Our target was a cyclic diguanosine monophosphate-binding protein from Rhodanobacteraceae. The site was a stretch of strand with charged side chains, next to a largely hydrophobic helical patch.

Here is the target: MEASRPSGERRRFQRIALQGAVKLYARDGSWPADLIDLSLRGVLVSHPAGCDQPPGTRFRMDLRIFENLPVSMGVSLMRSDATQLAFAWDRIDLDSFARLKRLLELNVEQPELLHRELTELGR

And here is the starting nanobody: QVQLVESGGGLVQAGGSLRLSCAASERGFIPIRTGWFRQAPGKEREFVAAINVMEGSTDYADSVKGRFTISRDNNKNTISLQMNSLKPEDTAVYYCAAAGGDVDPTRPENVQHWGQGTQVTVSS

Predicted structure:
Amino acid sequence: MEASRPSGERRRFQRIALQGAVKLYARDGSWPADLIDLSLRGVLVSHPAGCDQPPGTRFRMDLRIFENLPVSMGVSLMRSDATQLAFAWDRIDLDSFARLKRLLELNVEQPELLHRELTELGR
Amino acid sequence: QVQLVESGGGLVQAGGSLRLSCAASERGFIPIRTGWFRQAPGKEREFVAAINVMEGSTDYADSVKGRFTISRDNNKNTISLQMNSLKPEDTAVYYCAAAGGDVDPTRPENVQHWGQGTQVTVSS
Repeated sequence: MEASRPSGERRRFQRIALQGAVKLYARDGSWPADLIDLSLRGVLVSHPAGCDQPPGTRFRMDLRIFENLPVSMGVSLMRSDATQLAFAWDRIDLDSFARLKRLLELNVEQPELLHRELTELGR
Repeated sequence: QVQLVESGGGLVQAGGSLRLSCAASERGFIPIRTGWFRQAPGKEREFVAAINVMEGSTDYADSVKGRFTISRDNNKNTISLQMNSLKPEDTAVYYCAAAGGDVDPTRPENVQHWGQGTQVTVSS
């Protein structure tokens, strides 16, 4: 039996639960948040106090994973509830793109090496 | 805001090839969902091809499948459309387009940023 079906789709939606600090910027304010998880499709963060933006709002997100790995991106708010905000990726800088892709690939292929790679990339 | 600039349009004989390129004006950022639409005179803008650069997936209109290839040039931060086996009905202004969020990129109403367009003319 082919046990790897459909692994490609699972990799696209696979999420990583990692520690990270987030700063969200919108036209009228900025808010700190905590990373909950991320994937190739988007990112889930804690719902910061005072952030009452409607779905569709565009943010710039600065993320620092394990305080070492910086990622900067443009995101759109897809859903919100009392505890969480869910974002989709809109655009990403080239350095952040390489870091995020490597991190997501490592999580699928060699998760035991994830912390070491995060330290090296964040340098 | 992202600004998109197309290049590579021109006049070509039927059966020929052209390569269109789209560059973002914003330094160091790439749109995750980008694509190409085209508009012939007197017609509505129609979807041609799209790529999700994070996932690597592509979509094509049926009228161009097998003839056109959308790709990302990692070295130049550009999105390209290789157009082979061109036909007179491919004559149009071609627009680079970027969409955000989790939307269907094949719908022009979901496009957040349009390029200014580049003319492609295919003579018989």

I'll number residues sequentially along each chain, not by an antibody scheme. Every structure and outcome was computed, and none was measured in the lab.

At the start, the binder's CDR1 lay along target Asp90, Ile92 and Leu94, hydrogen-bonded backbone to backbone. CDR2 reached the patch around target Phe97, and CDR3 approached target Asp90 and Arg41. Each trial changed the best design so far, which I'll call the incumbent.

## Trial 1

We began with p.Val53Ile and p.Asp102Gly. Binder Val53 grazed target Phe97, while Asp102 formed a salt bridge with target Arg41. The model suggested that the pair left affinity lower than before. No reliable pose emerged. Losing the bridge may have mattered in this background, but so may the bulkier isoleucine.

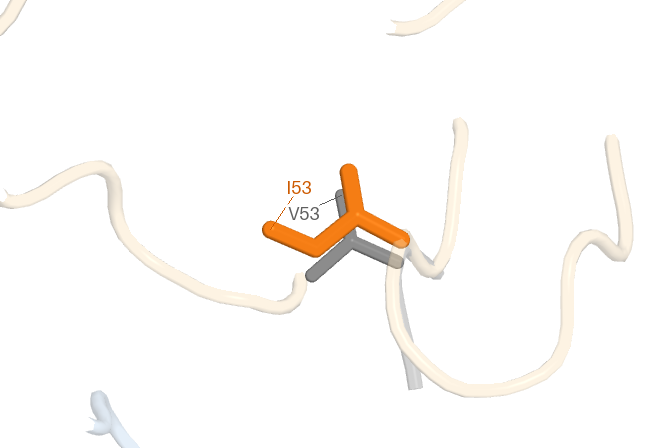
The p.Val53Ile change overlaid on the earlier pose, old side chain gray and new orange; target residues, blue elsewhere, were too distant to draw. Each close-up shows one of several predicted models, with close polar atoms joined by dashes; some don't hold up in repeat predictions, and the text doesn't count them.

## Trial 2

Next came p.Met54Ile and p.Gln112Ala. Binder Met54 nestled among target Leu40, Trp89, Phe97, Leu100 and Lys101, and Gln112 just reached target Arg58. Once both were in the sequence, predicted affinity was lower. The binding geometry became uncertain. Perhaps branched isoleucine couldn't follow methionine's flexible reach, though that change wasn't tested alone.

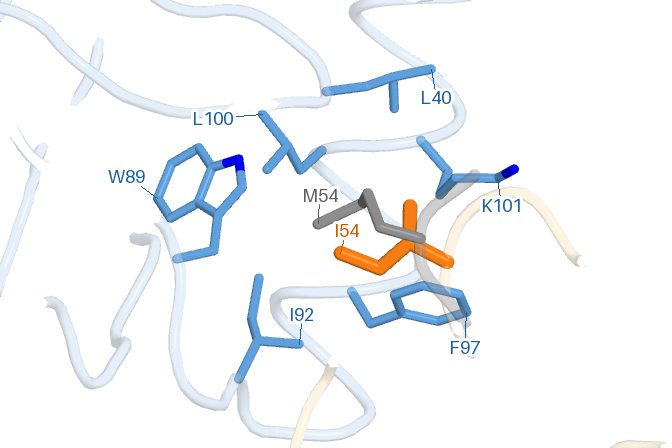
The p.Met54Ile change on the earlier pose, among target Leu40, Trp89 and Phe97.

## Trial 3

Now take p.Glu55Pro. Binder Glu55 lay against target Arg12 in a salt bridge. Given this change, the variant was expected to fall short of the incumbent in binding. It couldn't be placed with confidence. Proline removes the charge and restricts the backbone, and either could have unsettled CDR2.

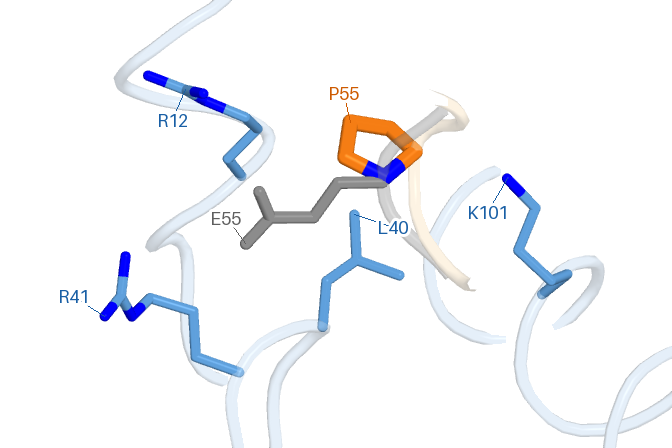
The p.Glu55Pro change on the earlier pose, near target Arg12 and Leu40.

## Trial 4

With p.Phe29Leu, we turned to a binder ring resting on target Met73, Arg91, Ile92 and Asp93. Following this change, the binder was predicted to bind more weakly. No dependable pose appeared, so the ring's broad surface may have been useful at this stage. The starting design remained the incumbent.

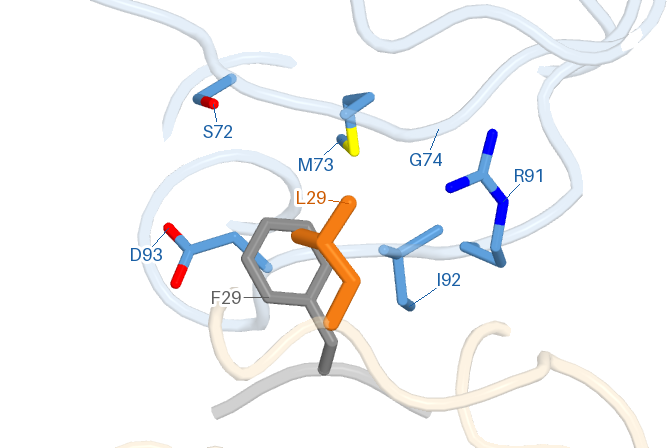
The p.Phe29Leu change beside target Met73, Arg91, Ile92 and Asp93.

## Trial 5

This trial combined p.Gly28Arg and p.Gly100Glu. Binder Gly28 shared a backbone hydrogen bond with target Leu94, and Gly100 skimmed target Asp90. Honestly, in the model, this mutant looked like a large improvement, and it became the incumbent.

Arg28 kept the backbone bond. Glu100 formed salt bridges with target Arg58 and Arg91 and leaned on target Asp90, despite their like charges. Elsewhere, binder Arg33 gained a bridge to target Asp90, and Gly101 a backbone hydrogen bond to target Ser76. Binder Ile30 and Met54 lost their packing on target Ile92 and Leu100, respectively. Better charge pairing was a plausible explanation, but neither change could take sole credit.

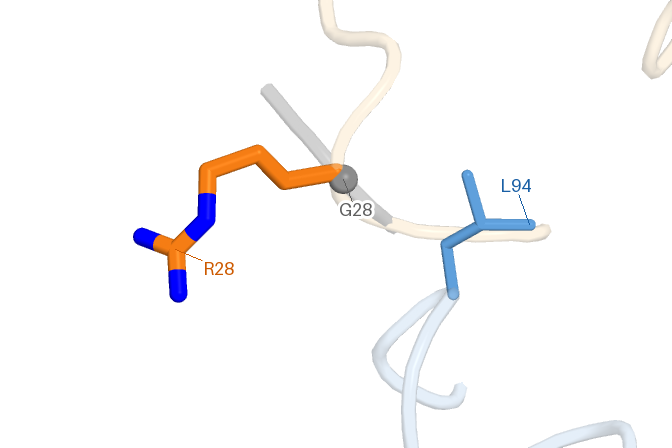
The p.Gly28Arg change beside target Leu94.

## Trial 6

Then came p.Ile32Trp and p.Arg33Tyr. Binder Ile32 lay along target Trp89 through Ile92, bonded to the backbone of Asp90. Binder Arg33 bridged to that aspartate and hydrogen-bonded to the backbone of target Trp89. The model suggested that these changes left affinity far lower. Without a trustworthy pose, I could only suspect crowding by tryptophan, loss of arginine's charge, or both.

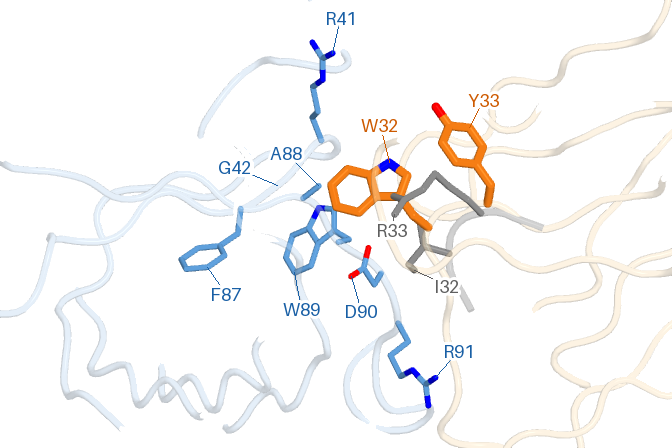
The p.Ile32Trp and p.Arg33Tyr changes on the earlier pose, by target Trp89, Asp90 and Arg91.

## Trial 7

Here p.Val53Ile returned, with p.Gly101Ser. Binder Val53 now pressed on target Phe97 and hydrogen-bonded through its backbone to target Lys101. Gly101's backbone engaged target Ser76 and Asp90. Once both changes were in, computed affinity was much lower. The complex was poorly defined. Each change added bulk where the backbone approached the target, possibly more than would fit.

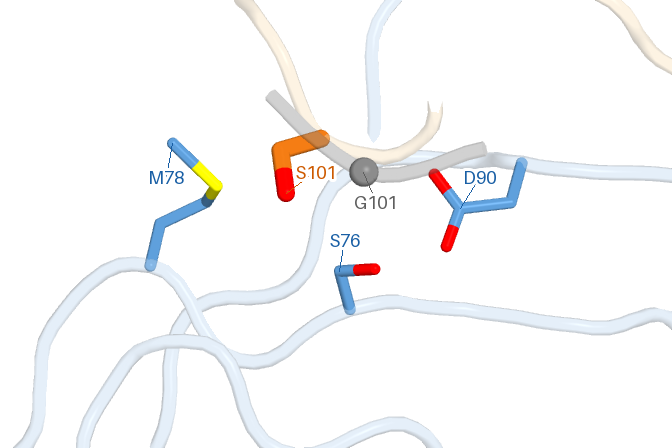
The p.Gly101Ser change near target Ser76, Met78 and Asp90.

## Trial 8

Consider p.Ile30Trp with p.Met54Phe. Binder Ile30 paired backbones with target Ile92 and touched Leu94 and Phe97, while binder Met54 contacted target Leu40, Trp89, Ile92 and Phe97. Given these changes, the variant was expected to fall far short of the incumbent in binding. No convincing arrangement was found. Even a hydrophobic patch has a shape, and rigid rings may have matched it poorly.

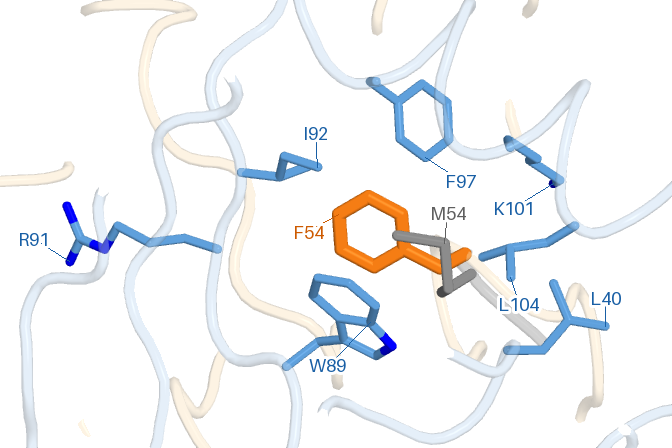
The p.Met54Phe change on the earlier pose, among target Leu40, Trp89, Ile92 and Phe97.

## Trial 9

The next pair was p.Pro31Asn and p.Ser57Asn. Binder Pro31 brushed target Asp90 and Arg91, and Ser57 had no lasting target contact. Following these changes, the binder was predicted to bind much more weakly. The pose was uncertain, and those sparse contacts didn't explain the result.

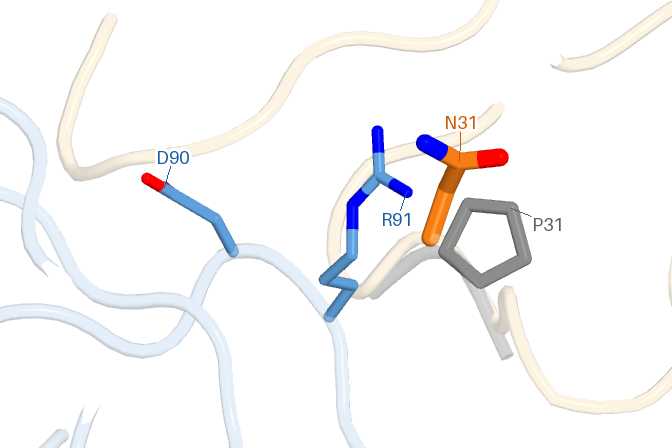
The p.Pro31Asn change on the earlier pose, near target Asp90 and Arg91.

## Trial 10

Two familiar changes now met: p.Phe29Leu and p.Asp102Gly. In this incumbent, binder Phe29 covered target Arg91, Ile92 and Asp93, while binder Asp102 rested on target Met78. Honestly, the prediction made this mutant look like an improvement, and both changes were carried forward.

Leu29 kept only the packing against target Arg91. Gly102 lightly touched target Met78, Ala88 and Asp90, and binder Met54 regained target Leu100. Notice that both changes had appeared in losing trials. Background may have mattered: Asp102 no longer had a salt bridge to lose, and the newer charge pairs perhaps made the ring dispensable.

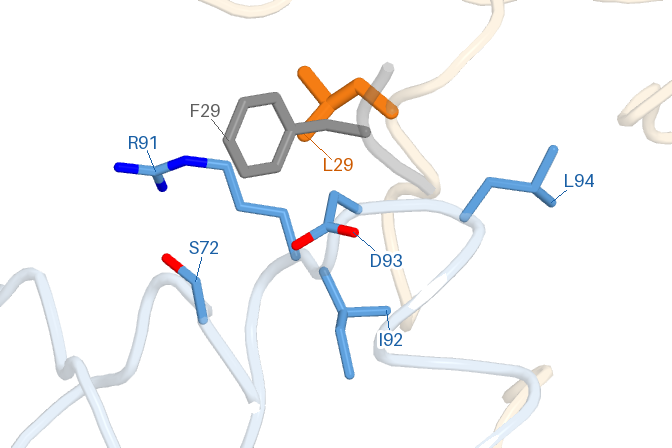
The p.Phe29Leu change beside target Arg91, Ile92 and Asp93.

## Trial 11

We moved on to p.Ile30Val and p.Glu100Gln. Binder Ile30 still held target Ile92, Leu94 and Phe97, and binder Glu100 bridged target Arg58 and Arg91. The model suggested that this pair left affinity far below the incumbent's. It offered no reliable pose. Neutral glutamine cannot form salt bridges and valine offers less packing surface, so either could have contributed.

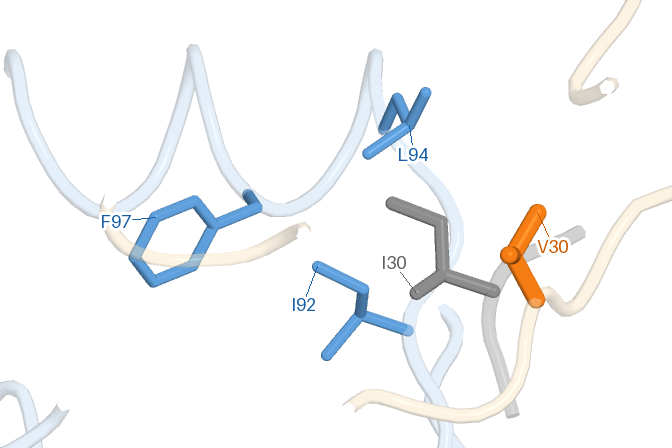
The p.Ile30Val change beside target Ile92, Leu94 and Phe97.

## Trial 12

Next were p.Ile32Asp and p.Arg33His. Binder Ile32 sat against target Trp89, Asp90 and Arg91, with binder Arg33 bridging to Asp90. Once these changes were in, predicted affinity was far lower. The binder's placement was unresolved. An acid beside target Asp90 might have been repelled, and shorter, mostly neutral histidine probably replaced arginine poorly.

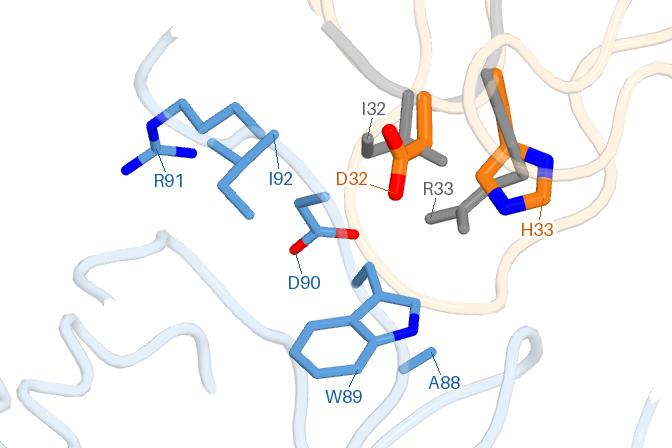
The p.Ile32Asp and p.Arg33His changes on the earlier pose, by target Trp89, Asp90 and Arg91.

## Trial 13

This time p.Ile30Val came with p.Gly56Arg. Binder Ile30's side chain met target Leu94 and Phe97, whereas Gly56 had no consistent partner. Given the pair, the variant was expected to trail the incumbent in binding by a wide margin.

Val30 kept its backbone bond and its contact with target Leu94, but lost Phe97. The pose shifted, binder Arg33 lost its bridge to target Asp90, and Met54 let go of target Leu100 and Lys101. Shortening position 30 was a reasonable suspect, although the new arginine could also have moved things.

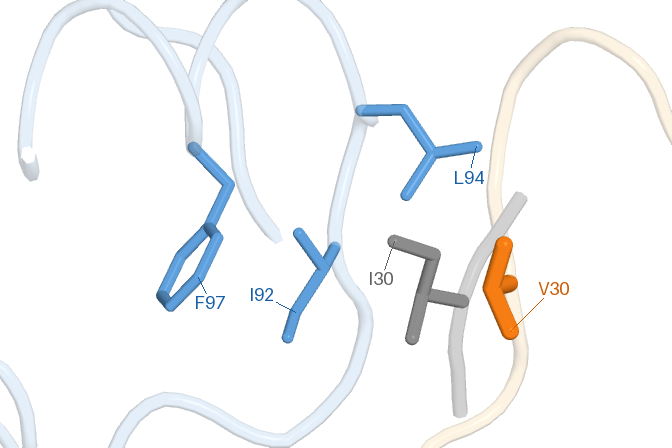
The p.Ile30Val change with target Ile92, Leu94 and Phe97.

## Trial 14

Now for p.Pro31Tyr, alone. The binder's proline made only glancing contact with target Asp90 and Arg91. Following this change, the binder was predicted to bind more strongly, and it became the incumbent. Tyr31 settled against target Arg91. Aromatic rings often lie well on arginine, and that added packing probably helped.

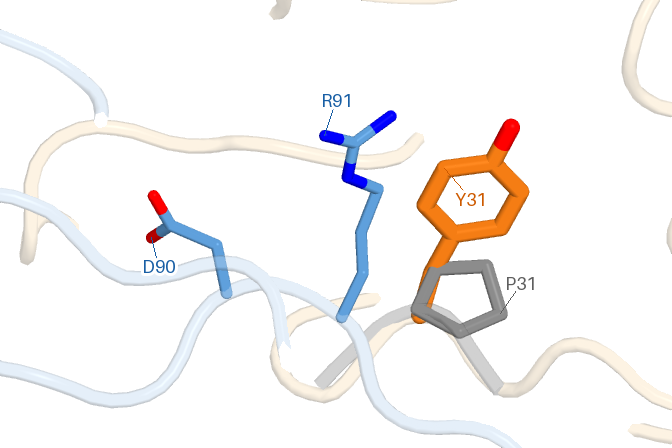
The p.Pro31Tyr change beside target Asp90 and Arg91.

## Trial 15

In CDR3, p.Gln112Tyr replaced a glutamine that scarcely reached target Arg58. Honestly, as modelled, this mutant looked like a large step backward. Tyr112 still only grazed that arginine. Meanwhile, binder Ile30 lost the packing it had recovered on target Ile92, and Arg33 lost its bonds to target Trp89 and Asp90. The cost appeared to be indirect, through a disturbed CDR1.

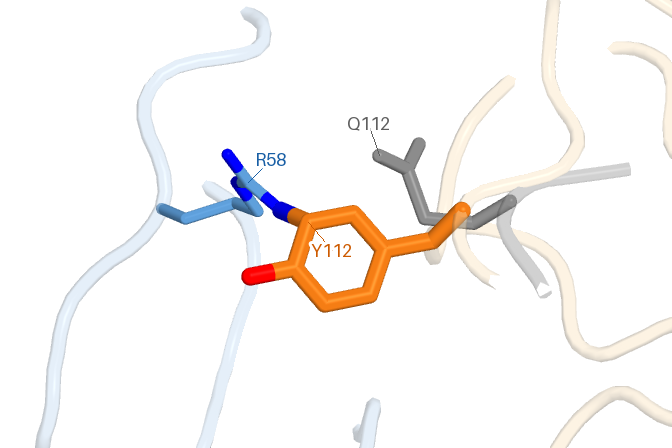
The p.Gln112Tyr change near target Arg58.

## Trial 16

Back in CDR1 came p.Ile30Tyr and p.Ile32Arg. Besides their backbone bonds, binder Ile30 contacted target Ile92, Leu94 and Phe97, and binder Ile32 contacted target Trp89 and Asp90. Once both were replaced, computed affinity was much lower. No credible pose resulted. The larger, more polar side chains may have kept the backbones from pairing.

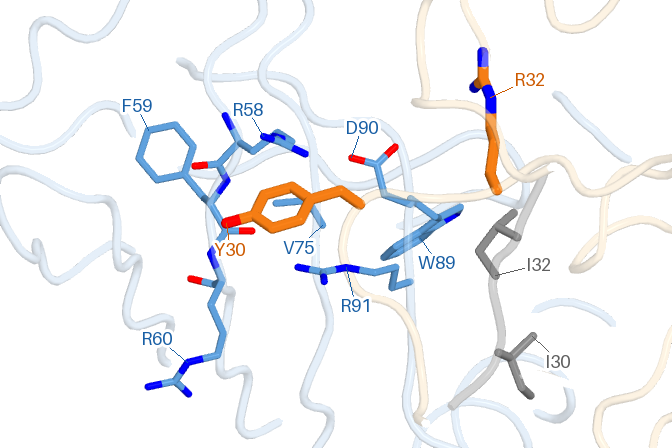
The p.Ile32Arg and p.Ile30Tyr changes on the earlier pose, with target Arg58, Trp89 and Asp90.

## Trial 17

Here the changes were p.Tyr31Pro and p.Glu100Gly. Binder Tyr31 lay on target Arg91, and Glu100 bridged target Arg58 and Arg91. Given these reversions, the variant was expected to fall far short of the incumbent in binding. Its pose was in doubt, plausibly because both the ring's packing and the acid's bridges were gone.

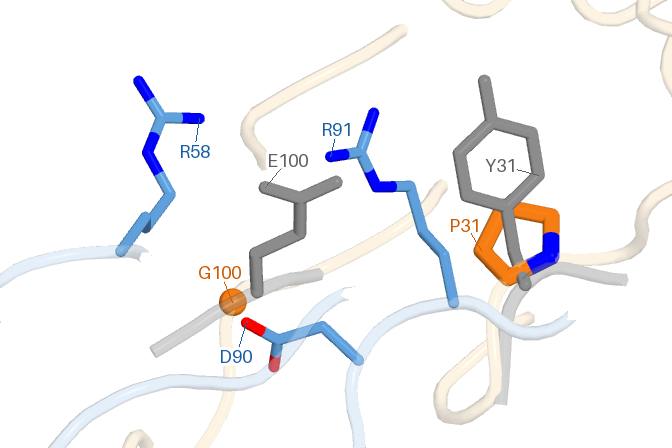
The p.Glu100Gly and p.Tyr31Pro changes on the earlier pose, near target Arg58, Asp90 and Arg91.

## What the predictions favored

The best design overall came from trial 14: QVQLVESGGGLVQAGGSLRLSCAASERRLIYIRTGWFRQAPGKEREFVAAINVMEGSTDYADSVKGRFTISRDNNKNTISLQMNSLKPEDTAVYYCAAAEGGVDPTRPENVQHWGQGTQVTVSS

It carried p.Gly28Arg, p.Phe29Leu, p.Pro31Tyr, p.Gly100Glu and p.Asp102Gly. Its interface was confidently modelled, and its predicted binding was far better than at the start.

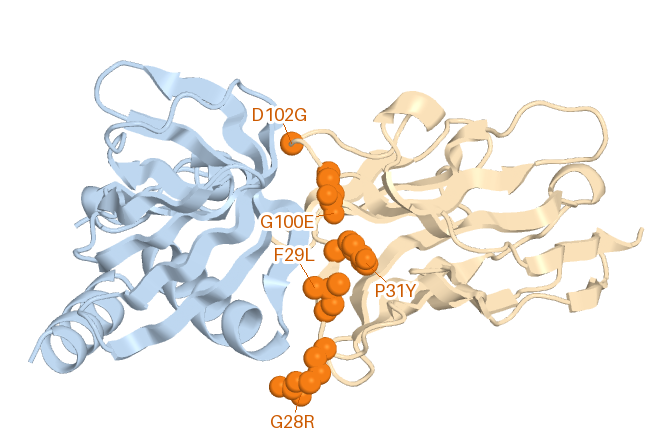
The final complex, target pale blue and binder pale orange, with side chains that differ from the start as orange spheres.

So what did this target want? First, the predictions favored a CDR1 whose backbone at positions 28, 30 and 32 paired with target Leu94, Ile92 and Asp90, with isoleucines at 30 and 32 for packing. Nearby, they favored binder Val53 and flexible Met54 against the hydrophobic patch around target Phe97.

Second, they favored complementary charges: binder Glu100 between target Arg58 and Arg91, Arg33 opposite target Asp90, and Arg28, which ultimately bridged to target Asp95. Binder Tyr31 and Leu29 added packing on target Arg91, while tiny Gly101 brought its backbone to target Ser76 and Asp90.

As for what to avoid, the predictions went against proline at binder position 55 and tyrosine at 112. They also disfavored variants that resized or charged those isoleucines, replaced Arg33 or Met54, enlarged Val53 and Gly101, or removed the acid at 100, though all that evidence came from paired changes.